Designing an antibody Fv against a DUF4919 domain-containing protein

A surface that mixes methionines and aromatic rings with charged glutamates poses a chemical problem: a binder has to cover the nonpolar groups without stripping water from polar ones and leaving them unpaired. Such a site lies on the helices and loops of our target, the DUF4919 domain-containing protein of Cytophagales bacterium WSM2-2. All structures and binding outcomes here are predicted by computation, not measured.

Target sequence: MNINELSDNELNIFQQVISLCGTMEEKSKQLKDSGTFDKYREIHNQYLRLINTTEDKEEFNEALKRLIFLNWYHMMEPSCFTGLWELDGDTIHESYLHLNDYLKTNKADGELKWMVSYYSHNDWTILLYSEKEMPELTAFVKSVDRTKSHLPDKDVLAKTMIDRGQMGKYFASM

Starting Fv: VH: QVQLQQSGAELMKPGASVKISCKATGYTIKPALSAWVKQRPGHGLEWIGEIYPHFGYINYNEKFKGKATFTADTSSNTAYMQLSSLTSEDSAVYYCARFGGPAYATFYWGQGTTLTVSS VL: DIQMTQTTSSLSASLGDRVTISCRASQDISKYLNWYQQKPDGTVKLLIYYTSSLYSGVPSRFSGSGSGTDYSLTISNLEQEDIATYFCQQYYTYPATFGGGTKLEIK

A model of the two together, with the target as the first chain:
């Protein structure tokens, strides 16, 4: 499954989520009963498979950004608003190993760096996975200046976040 | 570091209204869930309700419908709760909080705002 | 609303002791149970989320367990800084509801 097909699958889930009525409990039950949580767990796994199989560097970089976003987002927001529930811990762990390698080998671009800096305001979401085995990621997260938002201007986000899965929707809404 | 800074203590008369502010630093409130919690001596903690500005989602505990009104000013990164038609039963400490995650846990709490309603 | 019951309102223990604080829900809450510490100055902090998951920065002497309707918080090797009131909270069903609290004092 390629990056565009994964984007389309995330958009379908986003449309399901925003169409729900009721309390958070009622929405969560609907998402569970419809199999949406299972579908999104598979999309998350498919992003990692894409990272491990693609020969396209830009596809690799984009998939990594989206995968790290989903790791953070499911820790921060309720499943009834995200569609994310019980992501596979091995997938999360391996995705952070890729990020650690990117930081170690100086491959992370400016966008990935500001994204990880933004996530690091809630450092526990990353340190839970990184502290034992991922020294470069741990050092990066601990060094972040938490007095800054790290976000680009809203105009930049609106232009650069089109068609980028739920990551795009999130940052465009800022 | 993440901080929720609430407005100061209030002394009010019955029948008045009050607006408590909650300014967030270290995260953006628009794509985040905020909650308000009441604590009276001898009555423990009560969940007043929640607001999610990005989705236009507001949900009040039935007990507080008509009493509490939530708003958010995303430009100042500040959430507000207004309490109307104050009575002595509204005398309490009020907390704003940030909650979410897989267990809907409240991982950041404001310092609390003491409201005293007396005639 | 789901009623959360902490039958022990006050508990006295000695430094170094192991204490267990109980919390019972009026119905099955599927481990959607969180524990908070409120210090005497009013400061509230998350300790445990989803029954047994330790929040970042919380000492490992805190642990949580339970299922269904019955949950507990355990503090091993009690320290002076543990003087506080401890609240359980469910958010399985709206609205979130809290136990009445258990005030812990050191002898």
């Amino acid at each position: 499954m390629n990056i565009n097909e994964l984007s389309d699958n995330e958009l379908n889930i986003f449309q399901q989520v925003i169409s729900l009525c009721g309390t958070m409990e009622e929405k969560s039950k609907q998402l569970k009963d419809s199999g949406t949580f299972d579908k999104y767990r598979e999309i998350h796994n498919q992003y990692l498979r894409l990272i491990n199989t693609t020969e396209d560097k830009e596809e690799f970089n984009e998939a990594l950004k989206r995968l790290i976003f989903l790791n953070w987002y499911h820790m921060m927001e309720p499943s009834c608003f995200t569609g994310l529930w019980e992501l596979d811990g091995d997938t999360i762990h391996e995705s952070y190993l890729h990020l650690n390698d990117y930081l170690k080998t100086n491959k992370a671009d400016g966008e990935l760096k500001w994204m990880v800096s933004y996530y690091s305001h809630n450092d526990w979401t990353i340190l839970l996975y990184s502290e034992k085995e991922m020294p470069e990621l741990t050092a990066f997260v601990k060094s972040v200046d938490r007095t800054k938002s790290h976000l680009p201007d809203k105009d930049v986000l609106a232009k650069t976040m089109i068609d980028r899965g739920q990551m795009g929707k999130y940052f465009a809404s800022m | 570091q993440v901080q929720l800074q609430q407005s100061g203590a209030e002394l009010m008369k019955p029948g008045a209204s009050v607006k408590i502010s909650c300014k967030a630093t270290g995260y953006t409130i628009k794509p985040a869930l905020s909650a308000w919690v009441k604590q009276r001596p001898g009555h423990g903690l009560e969940w007043i309700g929640e607001i999610y500005p990005h989705f236009g989602y507001i949900n009040y505990n039935e007990k507080f419908k008509g009493k509490a009104t939530f708003t958010a000013d995303t430009s100042s990164n500040t959430a507000y709760m207004q309490l109307s038609s104050l009575t002595s039963e509204d005398s309490a400490v009020y907390y704003c909080a940030r909650f979410g995650g897989p267990a809907y846990a409240t991982f950041y709490w404001g310092q609390g705002t003491t409201l005293t309603v007396s005639s | 609303d789901i009623q959360m019951t902490q039958t022990t309102s006050s508990l006295s223990a000695s430094l170094g002791d192991r204490v267990t604080i109980s919390c019972r829900a009026s119905q099955d809450i599927s481990k959607y149970l969180n524990w908070y510490q409120q210090k005497p100055d009013g400061t509230v902090k998350l300790l445990i989320y989803y029954t047994s998951s330790l929040y970042s920065g919380v000492p490992s002497r805190f642990s949580g367990s339970g299922s269904g309707t019955d949950y507990s918080l355990t503090i091993s090797n009690l320290e002076q800084e543990d003087i506080a009131t401890y609240f359980c909270q469910q958010y399985y069903t709206y609205p979130a509801t809290f136990g009445g609290g258990t005030k812990l004092e050191i002898k």

HC and LC mark the antibody's heavy and light chains, each numbered sequentially rather than by an antibody scheme. In the starting model, HC Leu33, Tyr52, Phe55 and Tyr57 gather around target Phe81, while HC Phe107 and LC Tyr55 and Ser56 meet target Trp124. HC Arg98 forms a salt bridge with target Glu77. Each mutant is built from, and compared with, the working design, meaning the best one so far.

We begin with phenylalanine in place of LC Tyr32, which is predicted to be neutral. Either ring at this CDR-L1 position rests against target Trp85. The two differ only by a hydroxyl, so that group appears to add little. The working design keeps its tyrosine.

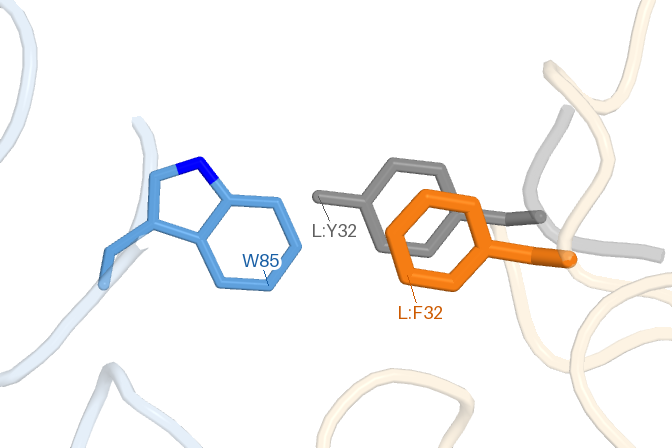
Phenylalanine in place of LC Tyr32 beside target Trp85, with the old side chain gray, the new one orange and the target blue. Each close-up shows one of several predicted models, with close polar atoms joined by dashes; the discussion ignores those that don't recur across predictions.

With histidine in place of HC Pro31, computed binding goes up. The proline, in CDR-H1, lies against target Tyr170 and Met174. Histidine preserves those contacts and adds a hydrogen bond to target Ser173, although HC Tyr104 loses its bond to target Ser28. An imidazole offers both a flat face and polar nitrogens, which probably suits this mixed patch. HC His31 enters the working design.

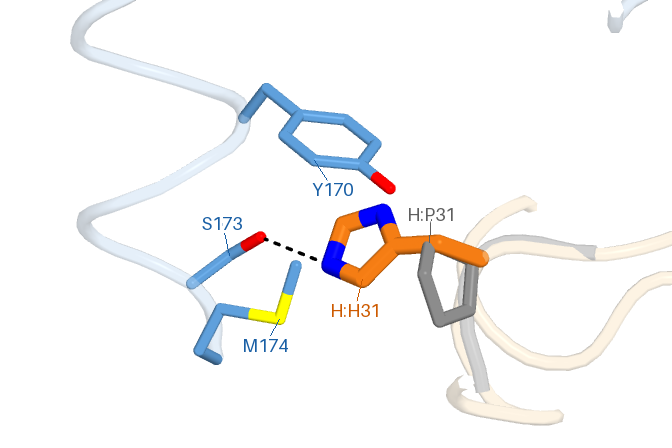
Histidine in place of HC Pro31, with target Tyr170, Ser173 and Met174.

Phenylalanine in place of HC Pro102 leaves computed binding about the same. This CDR-H3 proline only grazes target Met75, and the larger ring merely brushes target His74, Glu77 and Trp85. HC Leu33 gains contact with target Met24, but the phenylalanine itself seems to bury too little surface to matter. The replacement is not kept.

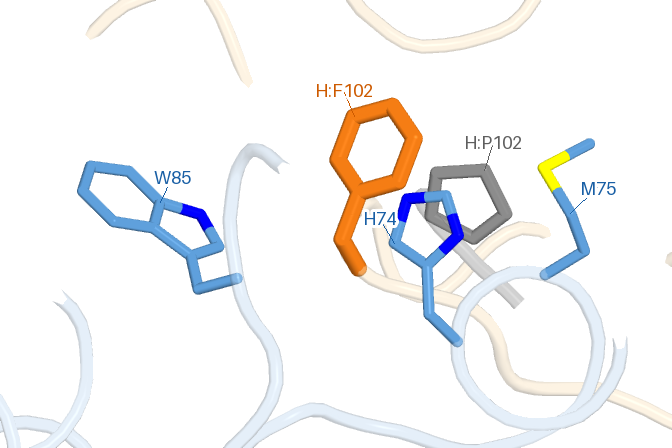
Phenylalanine in place of HC Pro102, with target His74, Met75 and Trp85.

The next mutant has glutamine in place of HC Gly26, aspartate in place of HC Lys30 and asparagine in place of HC Tyr52, and its predicted binding is weaker. Where glycine hardly reaches target His121, glutamine lies against it and bonds to the backbone of target Arg146. Aspartate, however, loses the lysine's hydrogen bond to the backbone of target Ser173. Asparagine stays against target Phe81 but lacks the bond that HC Tyr52 makes to target Glu77 in the working design. HC His31 also parts from target Met174. The losses plausibly outweigh the gains, though no single replacement can be blamed, and all three are dropped.

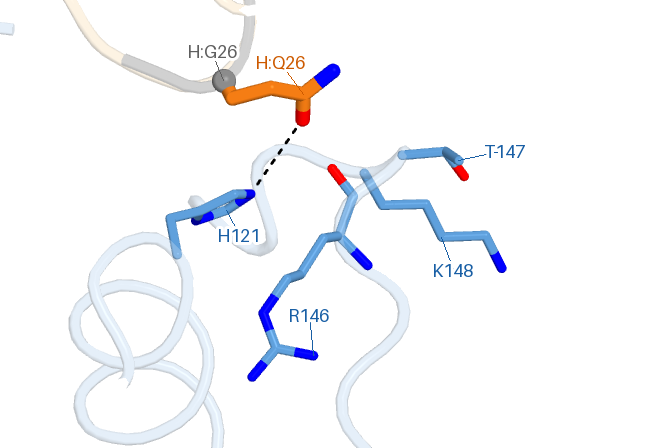
Glutamine in place of HC Gly26, with target His121, Arg146, Thr147 and Lys148.

Asparagine in place of HC Tyr108 is expected to reduce affinity. The tyrosine, at the end of CDR-H3, lies along target Asn122 and hydrogen-bonds to it, whereas the new side chain holds no lasting contact. An amide can form hydrogen bonds too, but this one is probably too short to reach. New contacts elsewhere, including HC Tyr57 with target Thr23 and Lys27, do not compensate, and the tyrosine stays.

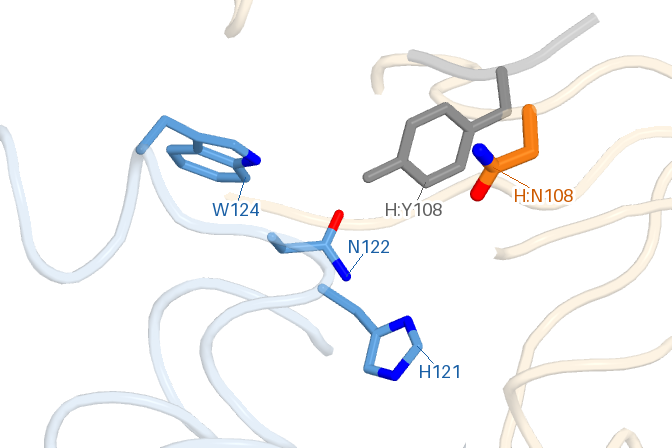
Asparagine in place of HC Tyr108, with target His121, Asn122 and Trp124.

Now take leucine in place of HC Tyr52, aspartate in place of HC His54 and tyrosine in place of LC Ser56. Computed binding goes down sharply. Leucine still meets target Phe81 but cannot hydrogen-bond to target Glu77, and aspartate gives up the histidine's faint contact with target Ser173. HC Phe55 leaves target Ile18, and the backbone bond between HC Gly101 and target Met76 disappears. Meanwhile LC Tyr56 keeps the serine's contact with target Trp124, extends to target Leu127 and Leu128, and bonds to target Glu131. A wider footprint in one place evidently need not improve the whole. The working design is unchanged.

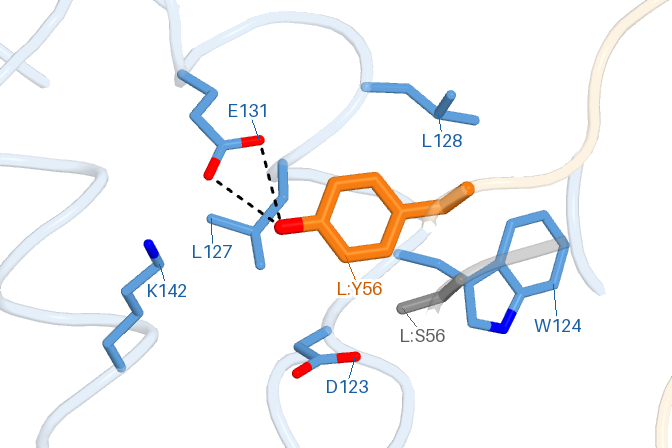
Tyrosine in place of LC Ser56, with target residues including Trp124, Leu127, Leu128 and Glu131.

A mutant with isoleucine in place of HC Leu33, methionine in place of HC Tyr57 and tryptophan in place of HC Phe107 scores below the working design. Isoleucine retains target Pro78 and Phe81 as neighbours, and tryptophan retains target Met76 and Trp124. Methionine holds target Phe81 but loses target Met24. Elsewhere, the bond from HC Tyr52 to target Glu77 breaks, while that from HC Tyr104 to target Ser28 returns. Altered shapes around target Phe81 may displace HC Tyr52, but the three effects cannot be separated. None is carried forward.

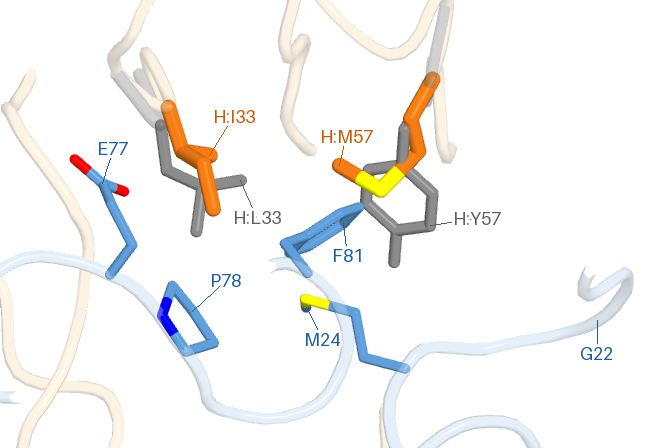
Isoleucine in place of HC Leu33 and methionine in place of HC Tyr57, with target Gly22, Met24, Glu77, Pro78 and Phe81.

Tyrosine in place of HC Phe55, isoleucine in place of HC Gly100 and leucine in place of HC Phe107 are together predicted to be neutral. Tyrosine keeps the contacts with target Ile18 and Phe81 and adds a hydrogen bond to the latter's backbone. Isoleucine, like the glycine before it, only skims the surface around target Met76. Leucine holds target Trp124 but no longer reaches target Met76. A gain and a loss may be cancelling, and the mutant is set aside.

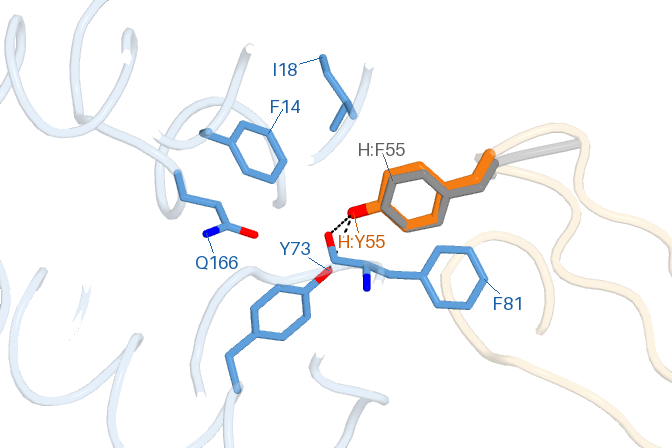
Tyrosine in place of HC Phe55, with target residues including Phe14, Ile18 and Phe81.

Predicted binding is far weaker with lysine in place of HC Leu33, tyrosine in place of HC Arg98 and valine in place of LC Tyr94. The complex cannot be modelled reliably, so we can reason only from the old contacts. Lysine brings a charge to where leucine meets the nonpolar target Pro78 and Phe81. Tyrosine cannot reproduce the arginine's salt bridge to target Glu77, and valine alters a residue whose backbone bonds to target Glu25. Any of these could contribute, and none is kept.

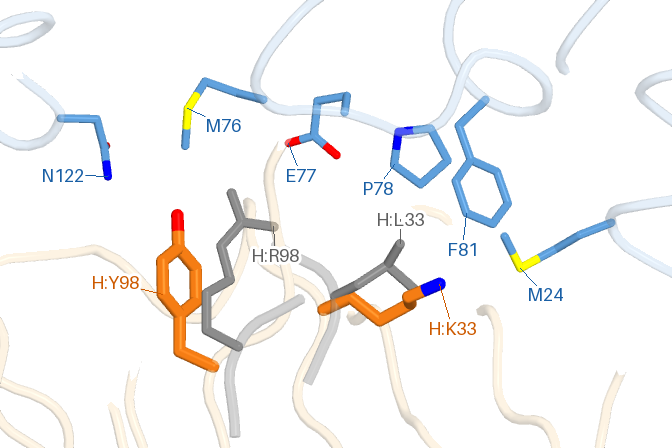
Lysine in place of HC Leu33 and tyrosine in place of HC Arg98, with target residues including Met76, Glu77, Pro78 and Phe81.

Leucine in place of HC Tyr104 scores about level with the working design. The tyrosine spans target Met24 and Pro78, while leucine touches only the proline. A smaller nonpolar group thus seems sufficient at this CDR-H3 position, but it offers no advantage, and tyrosine remains.

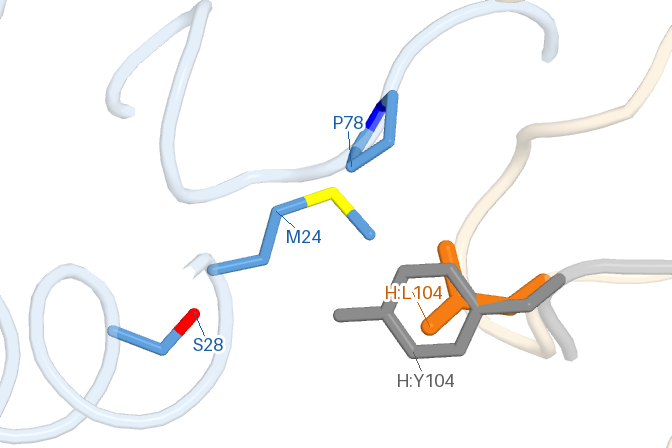
Leucine in place of HC Tyr104, with target Met24, Ser28 and Pro78.

Leucine in place of HC His54 is expected to enhance affinity. Both residues, in CDR-H2, make only glancing contact with target Ser173. A new contact does appear in another loop, between HC Pro102 and target Met75, but the local contacts do not explain the result. HC Leu54 joins HC His31 in the working design.

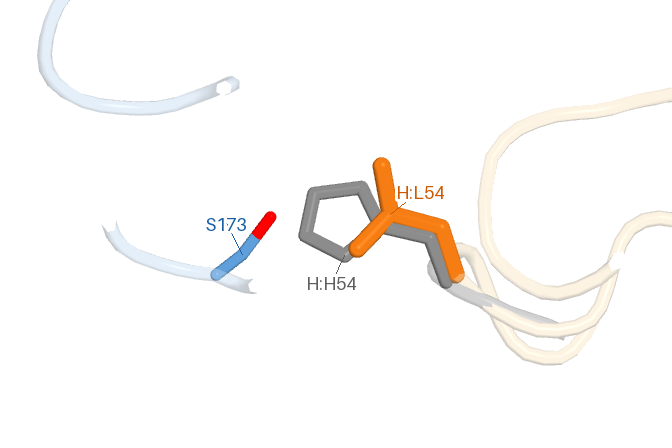
Leucine in place of HC His54, with target Ser173.

With leucine in place of HC Phe99, computed binding is essentially unchanged. The ring's contact with target Met24 fades to a light touch, and HC Gly101 loses its backbone bond to target Met76. In exchange, HC Leu33 reaches target Met24 and HC Tyr104 bonds to target Ser28, so other residues may be making up the difference. The phenylalanine is retained.

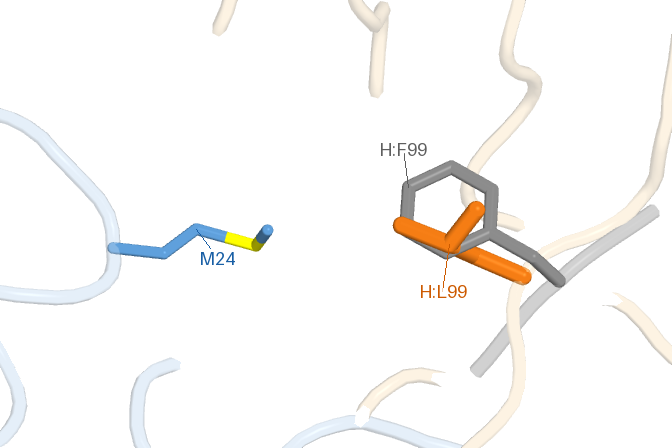
Leucine in place of HC Phe99, with target Met24.

Lysine in place of LC Tyr94 is predicted to be strongly deleterious. The backbone hydrogen bond from this CDR-L3 position to target Glu25 survives, lysine also lies against that glutamate, and HC Pro102 gains contact with target Trp85. These contacts do not account for the drop. Perhaps the ring supports the antibody's own loops, and in any case no salt bridge appears despite the opposite charges. The tyrosine stays.

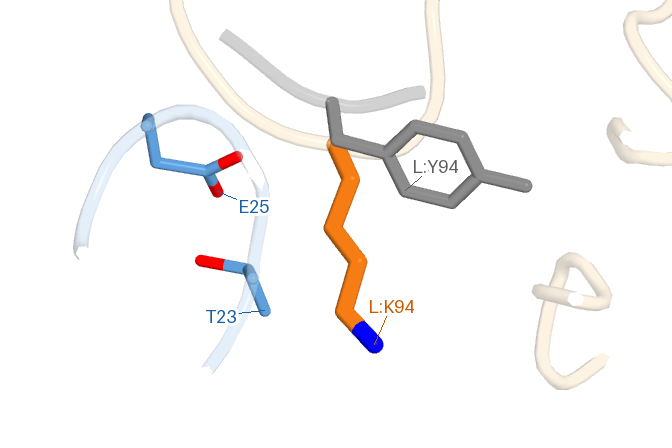
Lysine in place of LC Tyr94, with target Thr23 and Glu25.

Histidine in place of LC Tyr55 makes no appreciable difference to predicted binding. Both side chains lean on target Trp124 from CDR-L2, which suggests that a smaller flat ring can do the same job. Around target Met24, LC Tyr91 loses contact while HC Glu50 gains it and HC Tyr57 bonds to the target backbone. The replacement is not adopted.

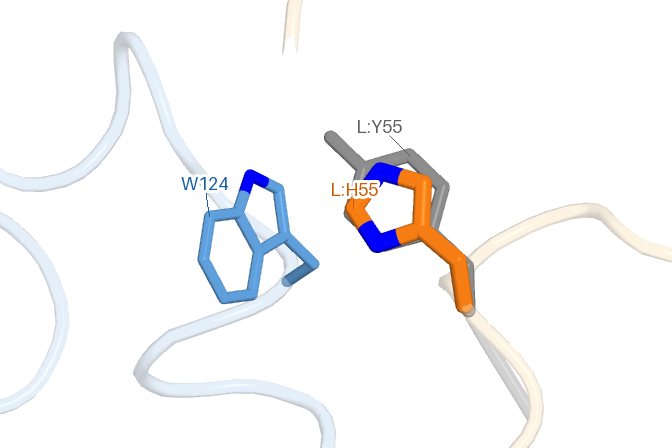
Histidine in place of LC Tyr55, with target Trp124.

Now take glycine in place of HC Ala32, isoleucine in place of HC Gly100 and phenylalanine in place of HC Pro102. Computed binding goes up by a large margin. Glycine, like alanine, scarcely meets target Glu77. Isoleucine settles against target Met76 and Trp124, where the old glycine offered almost no contact. Phenylalanine keeps the proline's contact with target Met75 and adds target Trp124. It also forms a backbone-to-backbone hydrogen bond with target Met75, possibly because it has the amide hydrogen that proline lacks. Nearby, HC Leu33 shifts from target Pro78 and Phe81 to target Met24, which HC Phe99 leaves. HC Glu50 also meets that methionine, and HC Tyr57 bonds to its backbone.

Recall that HC Phe102 alone, and HC Ile100 in different company, give no predicted gain. The two may need each other, the flexibility of HC Gly32, or the presence of HC Leu54, and no mutant distinguishes these possibilities. All three replacements pass into the working design.

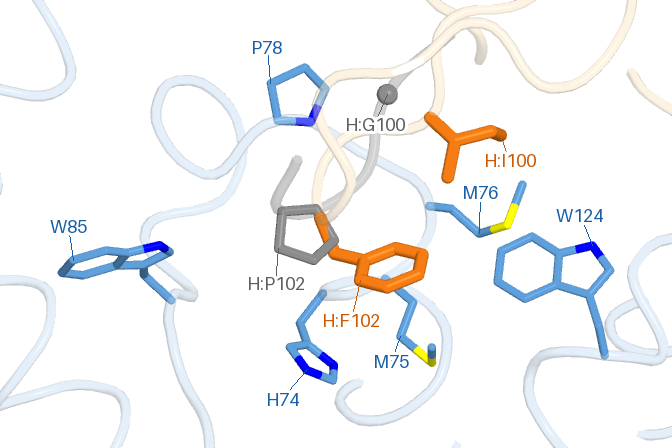
Phenylalanine in place of HC Pro102 and isoleucine in place of HC Gly100, with target residues including Met75, Met76 and Trp124.

Aspartate in place of HC Tyr52 scores far below the working design. The tyrosine lies against target Glu77 and Phe81 and hydrogen-bonds to the glutamate. Aspartate still touches target Phe81, but exchanges that bond for a negative charge close to another. Repulsion and the lost bond are the likely causes, and the tyrosine is kept.

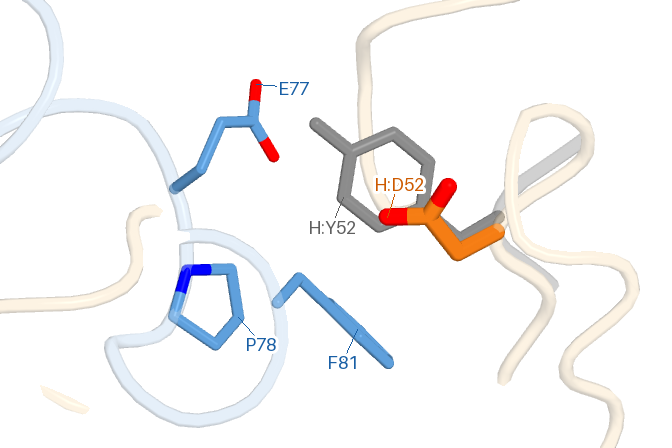
Aspartate in place of HC Tyr52, with target Glu77, Pro78 and Phe81.

The best design overall carries HC His31, Gly32, Leu54, Ile100 and Phe102, with the light chain unchanged. Its interface is modelled with confidence, and its predicted binding is far stronger than that of the starting Fv.

Final Fv: VH: QVQLQQSGAELMKPGASVKISCKATGYTIKHGLSAWVKQRPGHGLEWIGEIYPLFGYINYNEKFKGKATFTADTSSNTAYMQLSSLTSEDSAVYYCARFIGFAYATFYWGQGTTLTVSS VL: DIQMTQTTSSLSASLGDRVTISCRASQDISKYLNWYQQKPDGTVKLLIYYTSSLYSGVPSRFSGSGSGTDYSLTISNLEQEDIATYFCQQYYTYPATFGGGTKLEIK

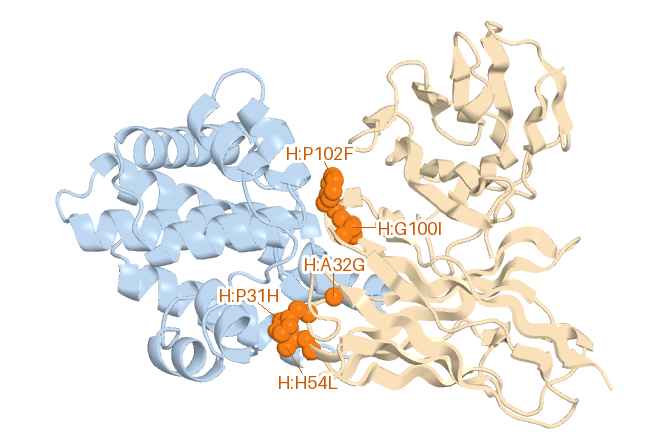
The whole final complex, with the target pale blue, the binder pale orange and the side chains that differ from the start as orange spheres.

For this target, the predictions favor nonpolar cover over target Met75, Met76 and Trp124, supplied by HC Ile100, Phe102 and Phe107 alongside backbone hydrogen bonds from CDR-H3. HC Ile100 and Phe102 are best taken as a set with HC Gly32. Around target Phe81 the favored design keeps the aromatic HC Tyr52, Phe55 and Tyr57, and it answers target Glu77 with the hydroxyl of HC Tyr52 and the positive charge of HC Arg98. Rings that can also hydrogen-bond are preferred at HC 31, facing target Ser173, and HC 108, facing target Asn122. Leucine is favored at HC 54 for reasons that remain unclear.

The predictions tolerate phenylalanine at LC 32, histidine at LC 55 and leucine at HC 99 or 104. They argue against a negative charge beside target Glu77, a short amide at HC 108 and lysine at LC 94. Less directly, they warn against any combination that removes HC Tyr52 or HC Arg98, the partners of target Glu77.